User: The target is the HTH-type transcriptional repressor yvoA from Eubacteriales.

Target sequence: MEWKLDDSRPIWPQLKEQLIIAIVAGRFQMGGSFPTVRELAEDAGVNRNTMQRALSELEHDGFVITNRTAGRTVTTDEGLVARMKEQIAMQNIEKFIREMEAIGYGADDIVKMIQERGVEKK

Starting nanobody: QWQLVESGGGLVQAGGSLRLSCTASGFTLDKFNNGWYRQTAGNEREWVAFIYLGGVTDYADSVKGRFTISRDNAKNTVYLQMNSLKPEDTAVYYCATEFFFGGSIISWGQGTPVTVSS

A model of the two together, with the target as the first chain:
Amino acid sequence: MEWKLDDSRPIWPQLKEQLIIAIVAGRFQMGGSFPTVRELAEDAGVNRNTMQRALSELEHDGFVITNRTAGRTVTTDEGLVARMKEQIAMQNIEKFIREMEAIGYGADDIVKMIQERGVEKK
Amino acid sequence: QWQLVESGGGLVQAGGSLRLSCTASGFTLDKFNNGWYRQTAGNEREWVAFIYLGGVTDYADSVKGRFTISRDNAKNTVYLQMNSLKPEDTAVYYCATEFFFGGSIISWGQGTPVTVSS
């Protein structure tokens, strides 16, 4: 994975978030094997305790399941994955709208600009 | 429209306690990550404590075991209970709300000063 970590902030939530993106994007097969804490920690260049915290929270939220004999597997809960994908999308839309309003655009203007961008791309 | 208002700062002797409050208006805190930062003169703000969506908490090493963050969703308020205060805890304390994903700051409070005298 290509990690983007900001050391001025807590690391484990960033690890969790980037793993959630990978899961919702389909980079891990649903119900398939998930990398070990050792593999992920080495790949990200973080200590195991930090990665273990991220994985524990990922499991608490239902995205991975720990098996005593088979390690971790990715959730098969398609509804969970779809809801998270939608939540991320809606947050990105809200953030975009707030940024556009900060420079003086209203909601109607933003909608028209998005529609015009789609036409120009064609 | 989205506002955070801190209160509860002041002057306290070392070993004492303070409880900071941060009340949001225009949005509900439990849809976001909420945290406390602090800043001393001439330095950048540093994170102190966070409460994440779903209620999980985290603390900077310098305050673990002494500070407790909590959230009251009915009052739309986040608290920072500061016990066993030290002079090095002297700072302006800021409440912050962040998007639940990506860590972008949505809103800052205006800050509440805390002075810990020896």
């Amino acid at each position: 994975m290509e990690w983007k970590l900001d050391d001025s902030r807590p690391i484990w939530p960033q690890l969790k978030e980037q793993l959630i993106i990978a899961i919702v994007a389909g980079r891990f097969q649903m119900g398939g094997s998930f990398p070990t804490v050792r593999e992920l920690a080495e790949d990200a260049g973080v200590n195991r305790n930090t990665m273990q915290r991220a994985l524990s929270e990922l499991e608490h939220d239902g995205f991975v399941i720990t098996n005593r004999t088979a390690g971790r597997t990715v959730t098969t809960d398609e509804g969970l994955v779809a809801r998270m994908k939608e939540q991320i999308a809606m947050q990105n839309i809200e953030k975009f709208i707030r940024e556009m309003e900060a420079i003086g655009y209203g909601a109607d203007d933003i909608v028209k600009m998005i529609q015009e961008r789609g036409v120009e791309k064609k | 429209q989205w506002q955070l208002v801190e209160s509860g700062g002041g002057l306290v002797q070392a070993g004492g306690s303070l409880r900071l409050s941060c009340t949001a208006s225009g949005f509900t805190l439990d849809k976001f990550n909420n945290g406390w930062y602090r800043q001393t003169a001439g330095n950048e703000r540093e994170w102190v404590a966070f409460i994440y969506l779903g209620g999980v908490t985290d603390y900077a090493d310098s305050v673990k075991g002494r500070f407790t963050i909590s959230r009251d969703n009915a009052k739309n308020t986040v608290y920072l209970q500061m016990n066993s205060l030290k002079p090095e805890d002297t700072a302006v304390y800021y409440c912050a709300t962040e998007f639940f994903f990506g860590g972008s700051i949505i809103s800052w409070g205006q800050g509440t000063p805390v002075t810990v005298s020896s």

Model: All structures and outcomes here are computed, so they are plausible predictions that no measurement has confirmed.

User: What happens when the nanobody's CDR2 changes valine 56 to aspartate and aspartate 58 to isoleucine?

Model: The modelled interaction gets weaker, so the starting design stays. Originally, Val56 rests against the target's Trp12 and Glu57, while Asp58 hydrogen-bonds to that tryptophan and forms a salt bridge with target Arg53. The variant has no reliable placement, but losing the bridge and putting an acid near Glu57 could both hurt.

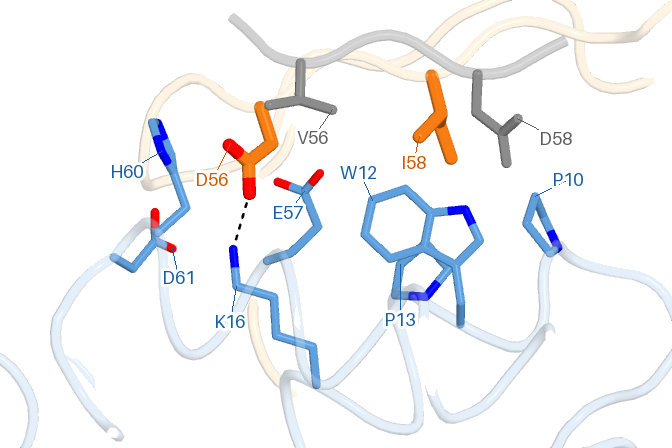
Valine 56 to aspartate and aspartate 58 to isoleucine, with old side chains gray, new ones orange and target residues, including Trp12 and Glu57, blue. Only one of the repeated predictions is pictured each time, with dashes for its possible hydrogen bonds; some don't hold up in repeat predictions, and the text doesn't count them.

User: What about leucine 53 to isoleucine in CDR2, with isoleucine 106 to aspartate in CDR3?

Model: Predicted binding gets much weaker. Beforehand, Leu53 has no stable contact and Ile106 only grazes target Arg98. Those sparse contacts don't explain the drop, and the variant's position is uncertain.

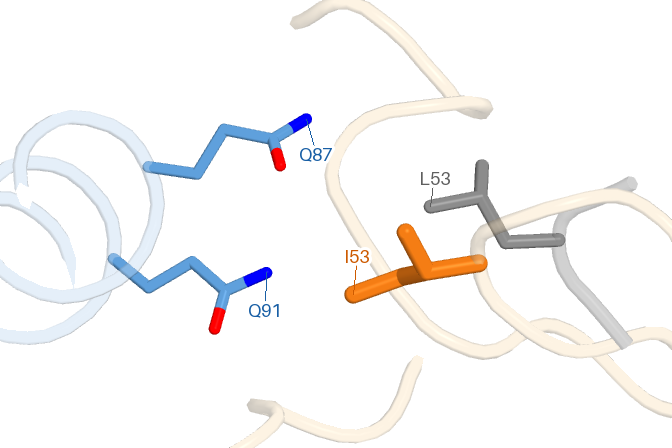
Leucine 53 to isoleucine, with target Gln87 and Gln91.

User: And phenylalanine 100 to leucine with phenylalanine 101 to tyrosine, both in CDR3?

Model: The modelled interaction is essentially unchanged, and neither swap is kept. The phenylalanines cover a target patch including Ile20, Ile21, Ile88 and Gln91, while their replacements reach only the last two. New hydrogen bonds from the binder's Lys31 backbone and Asn33, to target Gln91 and Glu17 respectively, may compensate.

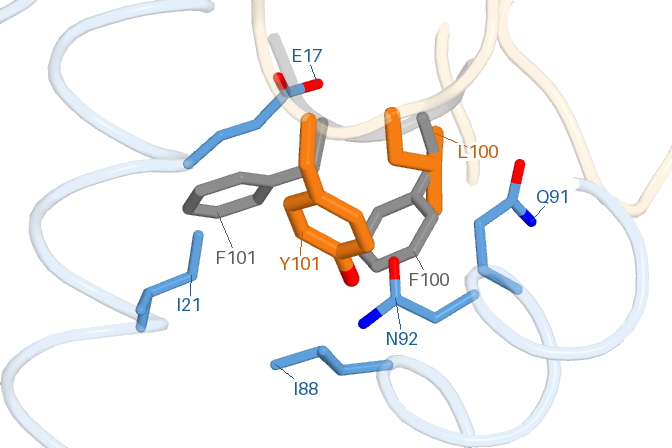
Phenylalanine 100 to leucine and phenylalanine 101 to tyrosine near target Ile88 and Gln91, with the old binder overlaid on the new pose.

User: In the same loop, how do glutamate 98 to aspartate and phenylalanine 100 to valine fare?

Model: They weaken the modelled interaction. Glu98 starts out salt-bridged to target Arg9, and Phe100 lies against target Gln87, Ile88 and Gln91. Shorter side chains may not reach as well, though there is no dependable structure to check.

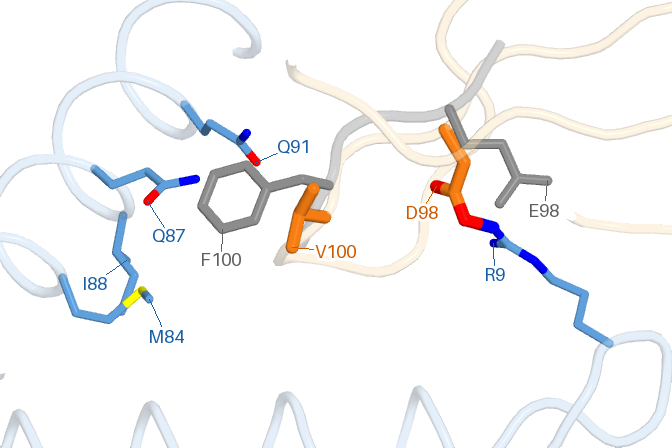
Glutamate 98 to aspartate and phenylalanine 100 to valine, with target Arg9, Ile88 and Gln91.

User: What comes of serine 104 to tyrosine and isoleucine 106 to aspartate, also in CDR3?

Model: This round gives a weaker predicted interaction. The swaps remove Ser104, which hydrogen-bonds to target Lys95, and Ile106, which brushes target Arg98. A bulky tyrosine might fit poorly, but the new contacts are unresolved.

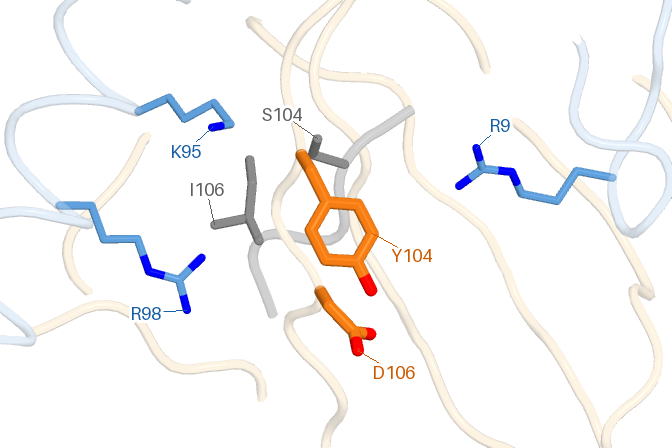
Serine 104 to tyrosine and isoleucine 106 to aspartate, with target Lys95 and Arg98.

User: Suppose CDR3 changes phenylalanine 101 to arginine and glycine 103 to serine?

Model: The modelled interaction weakens sharply, and no trustworthy pose emerges. Phe101 normally nestles against target Ile20, Ile21 and Ile88, a greasy patch likely to disfavor a charge. Serine may also disturb the loop shape that lets the Gly103 backbone hydrogen-bond to target Arg9.

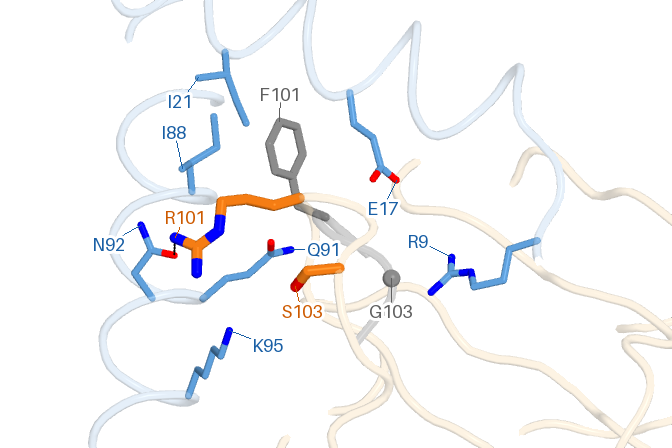
Phenylalanine 101 to arginine and glycine 103 to serine, with target Arg9, Ile21 and Ile88.

User: How about phenylalanine 32 to tyrosine in CDR1, with isoleucine 106 to aspartate?

Model: The modelled interaction gets stronger, making this the best design so far. Tyr32 leans on target Gln91 where phenylalanine had no lasting contact, while Asp106 has no steady partner. The binder's Lys31 backbone and Asn33 gain hydrogen bonds to target Gln91 and Glu17, although CDR3 loses some contact with Gln91. Closer CDR1 engagement may explain the gain, but neither swap is tested alone.

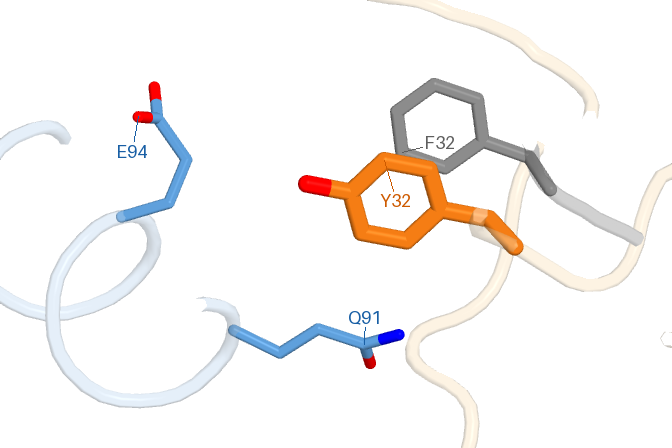
Phenylalanine 32 to tyrosine, with target Gln91 and Glu94.

User: From there, what do valine 56 to lysine and, in CDR3, isoleucine 105 to threonine do?

Model: They make predicted binding far weaker. Ile105 has no consistent contact to lose, whereas Val56 sits against target Trp12 and Glu57. A long, charged lysine may suit the tryptophan less than compact valine does, but the variant cannot be placed reliably.

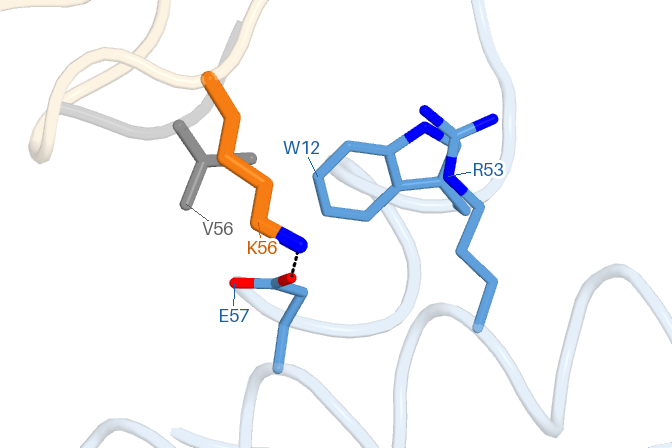
Valine 56 to lysine, with target Trp12, Arg53 and Glu57.

User: And tyrosine 52 to phenylalanine in CDR2, with isoleucine 105 to arginine?

Model: The modelled interaction is much weaker. Phe52 keeps tyrosine's contacts with target Trp12 and Pro13 and adds Pro10. Arg105 newly reaches the target's Asp6, Ser8 and Arg9, forming a salt bridge with the aspartate. These apparent gains leave the result unexplained.

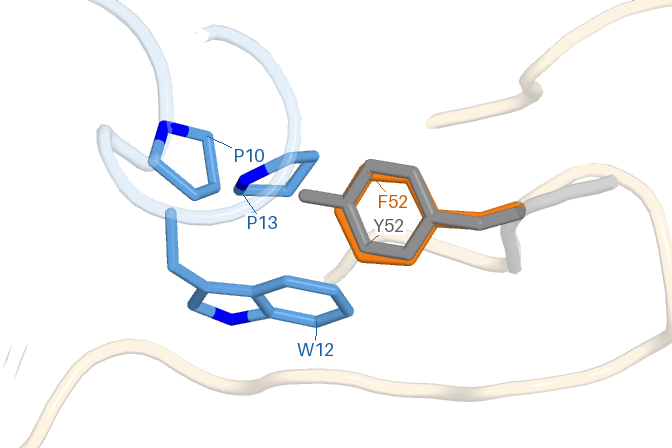
Tyrosine 52 to phenylalanine, with target Pro10, Trp12 and Pro13.

User: What if CDR2 takes tyrosine 52 to arginine and threonine 57 to aspartate?

Model: A large weakening is predicted. Tyr52 lies against target Trp12 and Pro13, and Thr57 just skims target Arg53. Arginine may be a poor partner for those rings, though the new arrangement is too uncertain to tell.

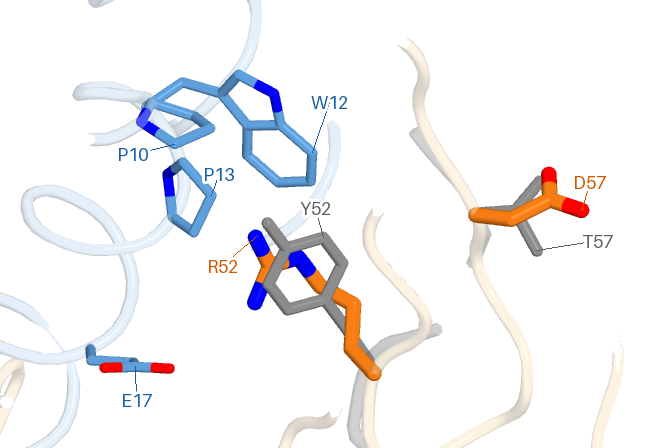
Tyrosine 52 to arginine and threonine 57 to aspartate, with target Trp12 and Pro13.

User: How does CDR3 respond to phenylalanine 99 to threonine and phenylalanine 100 to proline?

Model: The modelled interaction strengthens, and both swaps carry forward. The old rings cover target Glu17, Ile20, Met84, Gln91 and Lys95, while the replacements touch the target only lightly. However, binder Asp106 gains a salt bridge to target Arg98, and the binder's Phe101 backbone and Ser104 hydrogen-bond to Glu17 and Lys95. Proline restricts the backbone, so the pair may help by shaping the loop.

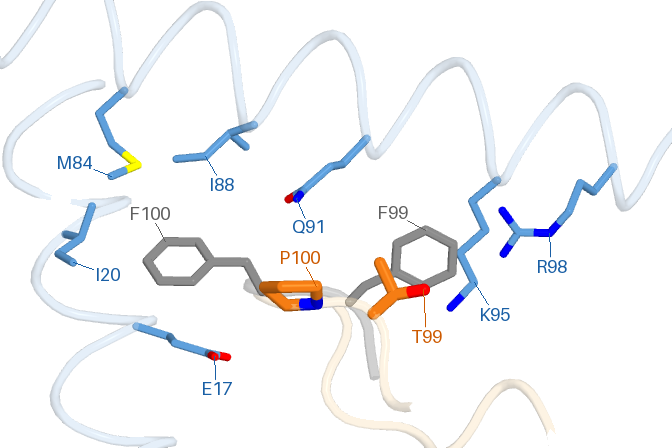
Phenylalanine 99 to threonine and phenylalanine 100 to proline, with target Glu17, Gln91 and Arg98.

User: What about lysine 31 to isoleucine in CDR1, with proline 100 to phenylalanine?

Model: Computed binding gets far weaker. Ile31 keeps the backbone bond to target Gln91 and adds packing there and on Met90, and Phe100 covers much more surface than proline. Yet binder Phe101 loses its hold on target Glu17, which may matter more than the added packing.

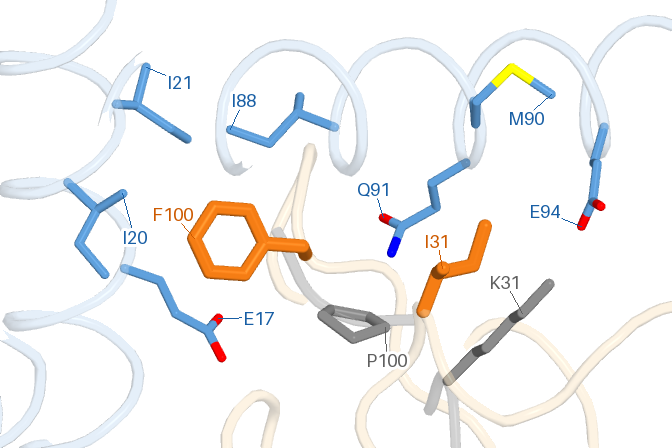
Lysine 31 to isoleucine and proline 100 to phenylalanine, with target Glu17, Met90 and Gln91.

User: And aspartate 58 to leucine with glutamate 98 to alanine?

Model: That pair weakens the modelled interaction. Leu58 trades a hydrogen bond to target Trp12 for nonpolar contact with it, Pro10 and Pro13. Ala98 gives up the salt bridge to target Arg9. Extra packing apparently cannot replace these polar links.

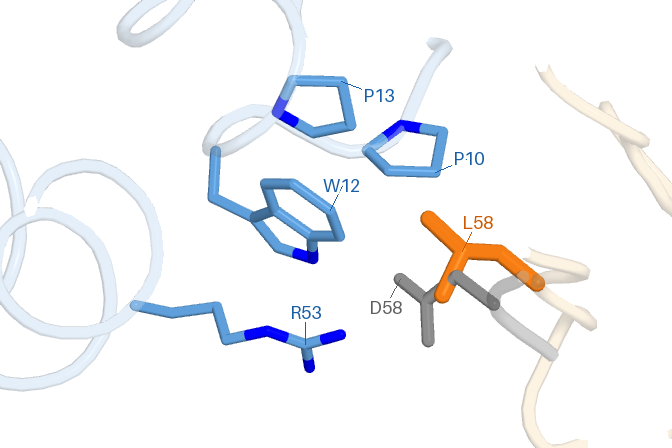
Aspartate 58 to leucine, with target Pro10, Trp12 and Arg53.

User: What follows from leucine 53 to isoleucine and serine 104 to asparagine?

Model: The predicted interaction comes out weaker. Asn104 preserves the hydrogen bond to target Lys95, and Ile53 loses only a glancing contact with target Gln87. The cost may lie in CDR1, whose hydrogen bonds to target Gln91 and Glu17 disappear.

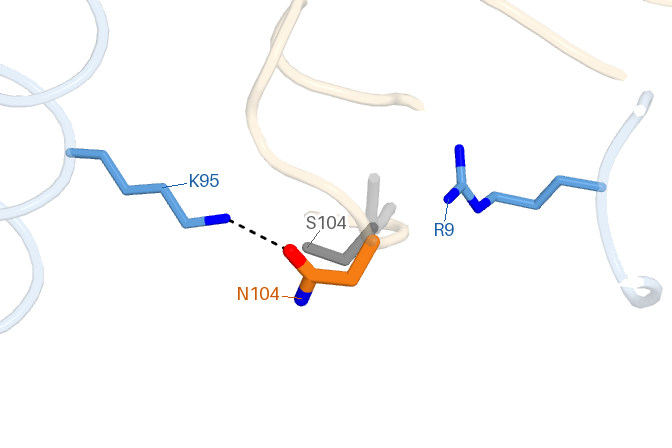
Serine 104 to asparagine, with target Arg9 and Lys95.

User: How do aspartate 58 to valine and aspartate 106 to lysine compare?

Model: Modelled binding is weaker than in the best design so far. Val58 touches target Pro10 and Trp12, but its side chain cannot hydrogen-bond. Lys106 forfeits salt bridges to target Lys95 and Arg98 and brings a like charge near them. Either swap could contribute.

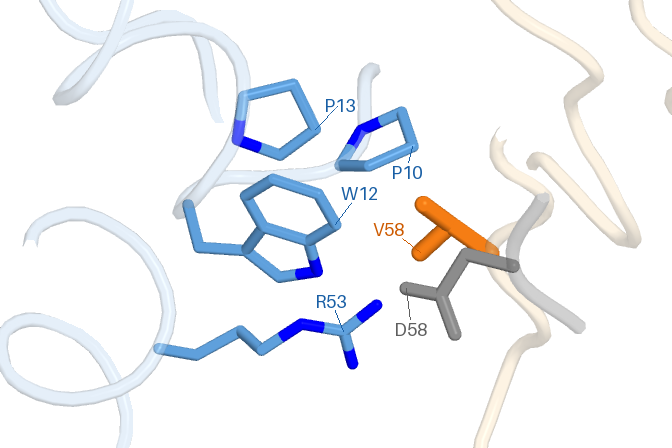
Aspartate 58 to valine, with target Pro10, Trp12 and Arg53.

User: What about asparagine 33 to tyrosine in CDR1, with tyrosine 52 to aspartate?

Model: The modelled interaction grows stronger, so this becomes the best design so far. Tyr33 keeps the hydrogen bond to target Glu17 and also presses against that residue. Asp52 lets go of target Trp12 and Pro13, but binder Phe50 now covers both, along with Pro10. The smaller residue may make room for neighboring rings, though this round cannot separate the swaps.

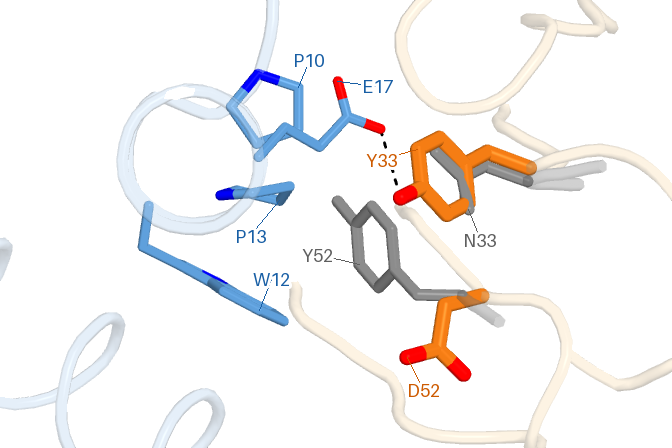
Asparagine 33 to tyrosine and tyrosine 52 to aspartate, with target Trp12, Pro13 and Glu17.

User: And tyrosine 32 to aspartate with threonine 99 to tryptophan?

Model: Predicted binding weakens greatly. Asp32 loses tyrosine's faint contact with target Arg98. Trp99 spreads over target Glu94, Lys95 and Arg98 but lacks threonine's hydrogen bond to the arginine. Binder Asp106 also loses its bridge to Lys95, perhaps through crowding.

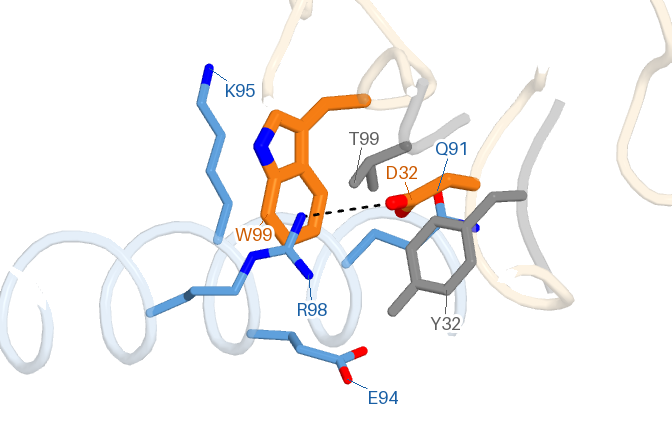
Tyrosine 32 to aspartate and threonine 99 to tryptophan, with target Glu94, Lys95 and Arg98.

User: Which design is best overall?

Model: It is the one carrying Tyr32, Tyr33, Asp52, Thr99, Pro100 and Asp106. Its modelled interaction is far stronger than the starting design's, and its interface is confidently predicted.

Its sequence: QWQLVESGGGLVQAGGSLRLSCTASGFTLDKYYNGWYRQTAGNEREWVAFIDLGGVTDYADSVKGRFTISRDNAKNTVYLQMNSLKPEDTAVYYCATETPFGGSIDSWGQGTPVTVSS

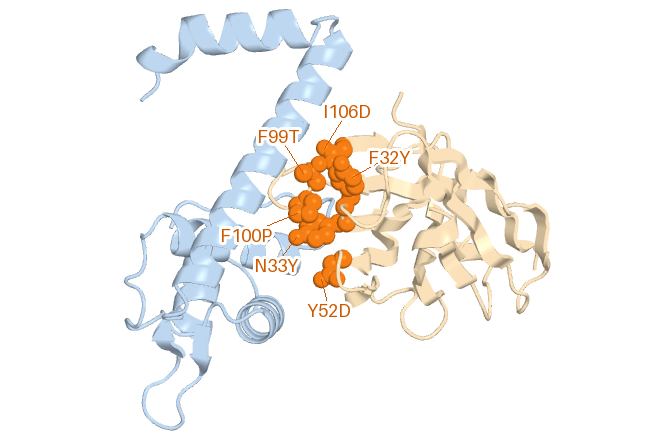
The whole final complex, with the target pale blue, the binder pale orange and side chains that differ from the start as orange spheres.

User: What does this target want from a binder?

Model: The predictions favor nonpolar cover for two target patches. The binder's Trp47, Phe50 and Val56 cover the one formed by Pro10, Trp12 and Pro13, while its Phe101 meets the one formed by Ile20, Ile21, Met84 and Ile88.

Around these, they favor binder acids facing target bases: Asp58 with Arg53, Glu98 with Arg9, and Asp106 with Lys95 and Arg98. They also favor a hydrogen-bonding ring at binder position 33 for target Glu17, paired with a small residue at 52, and compact CDR3 residues such as Thr99, Pro100 and Gly103.

Because the swaps come in pairs, individual blame is tentative, but the predictions argue against removing those acids, putting positive charge at binder positions 52, 56, 101 or 105, or adding bulk back at 99 and 100. Extra contact alone does not ensure stronger predicted binding.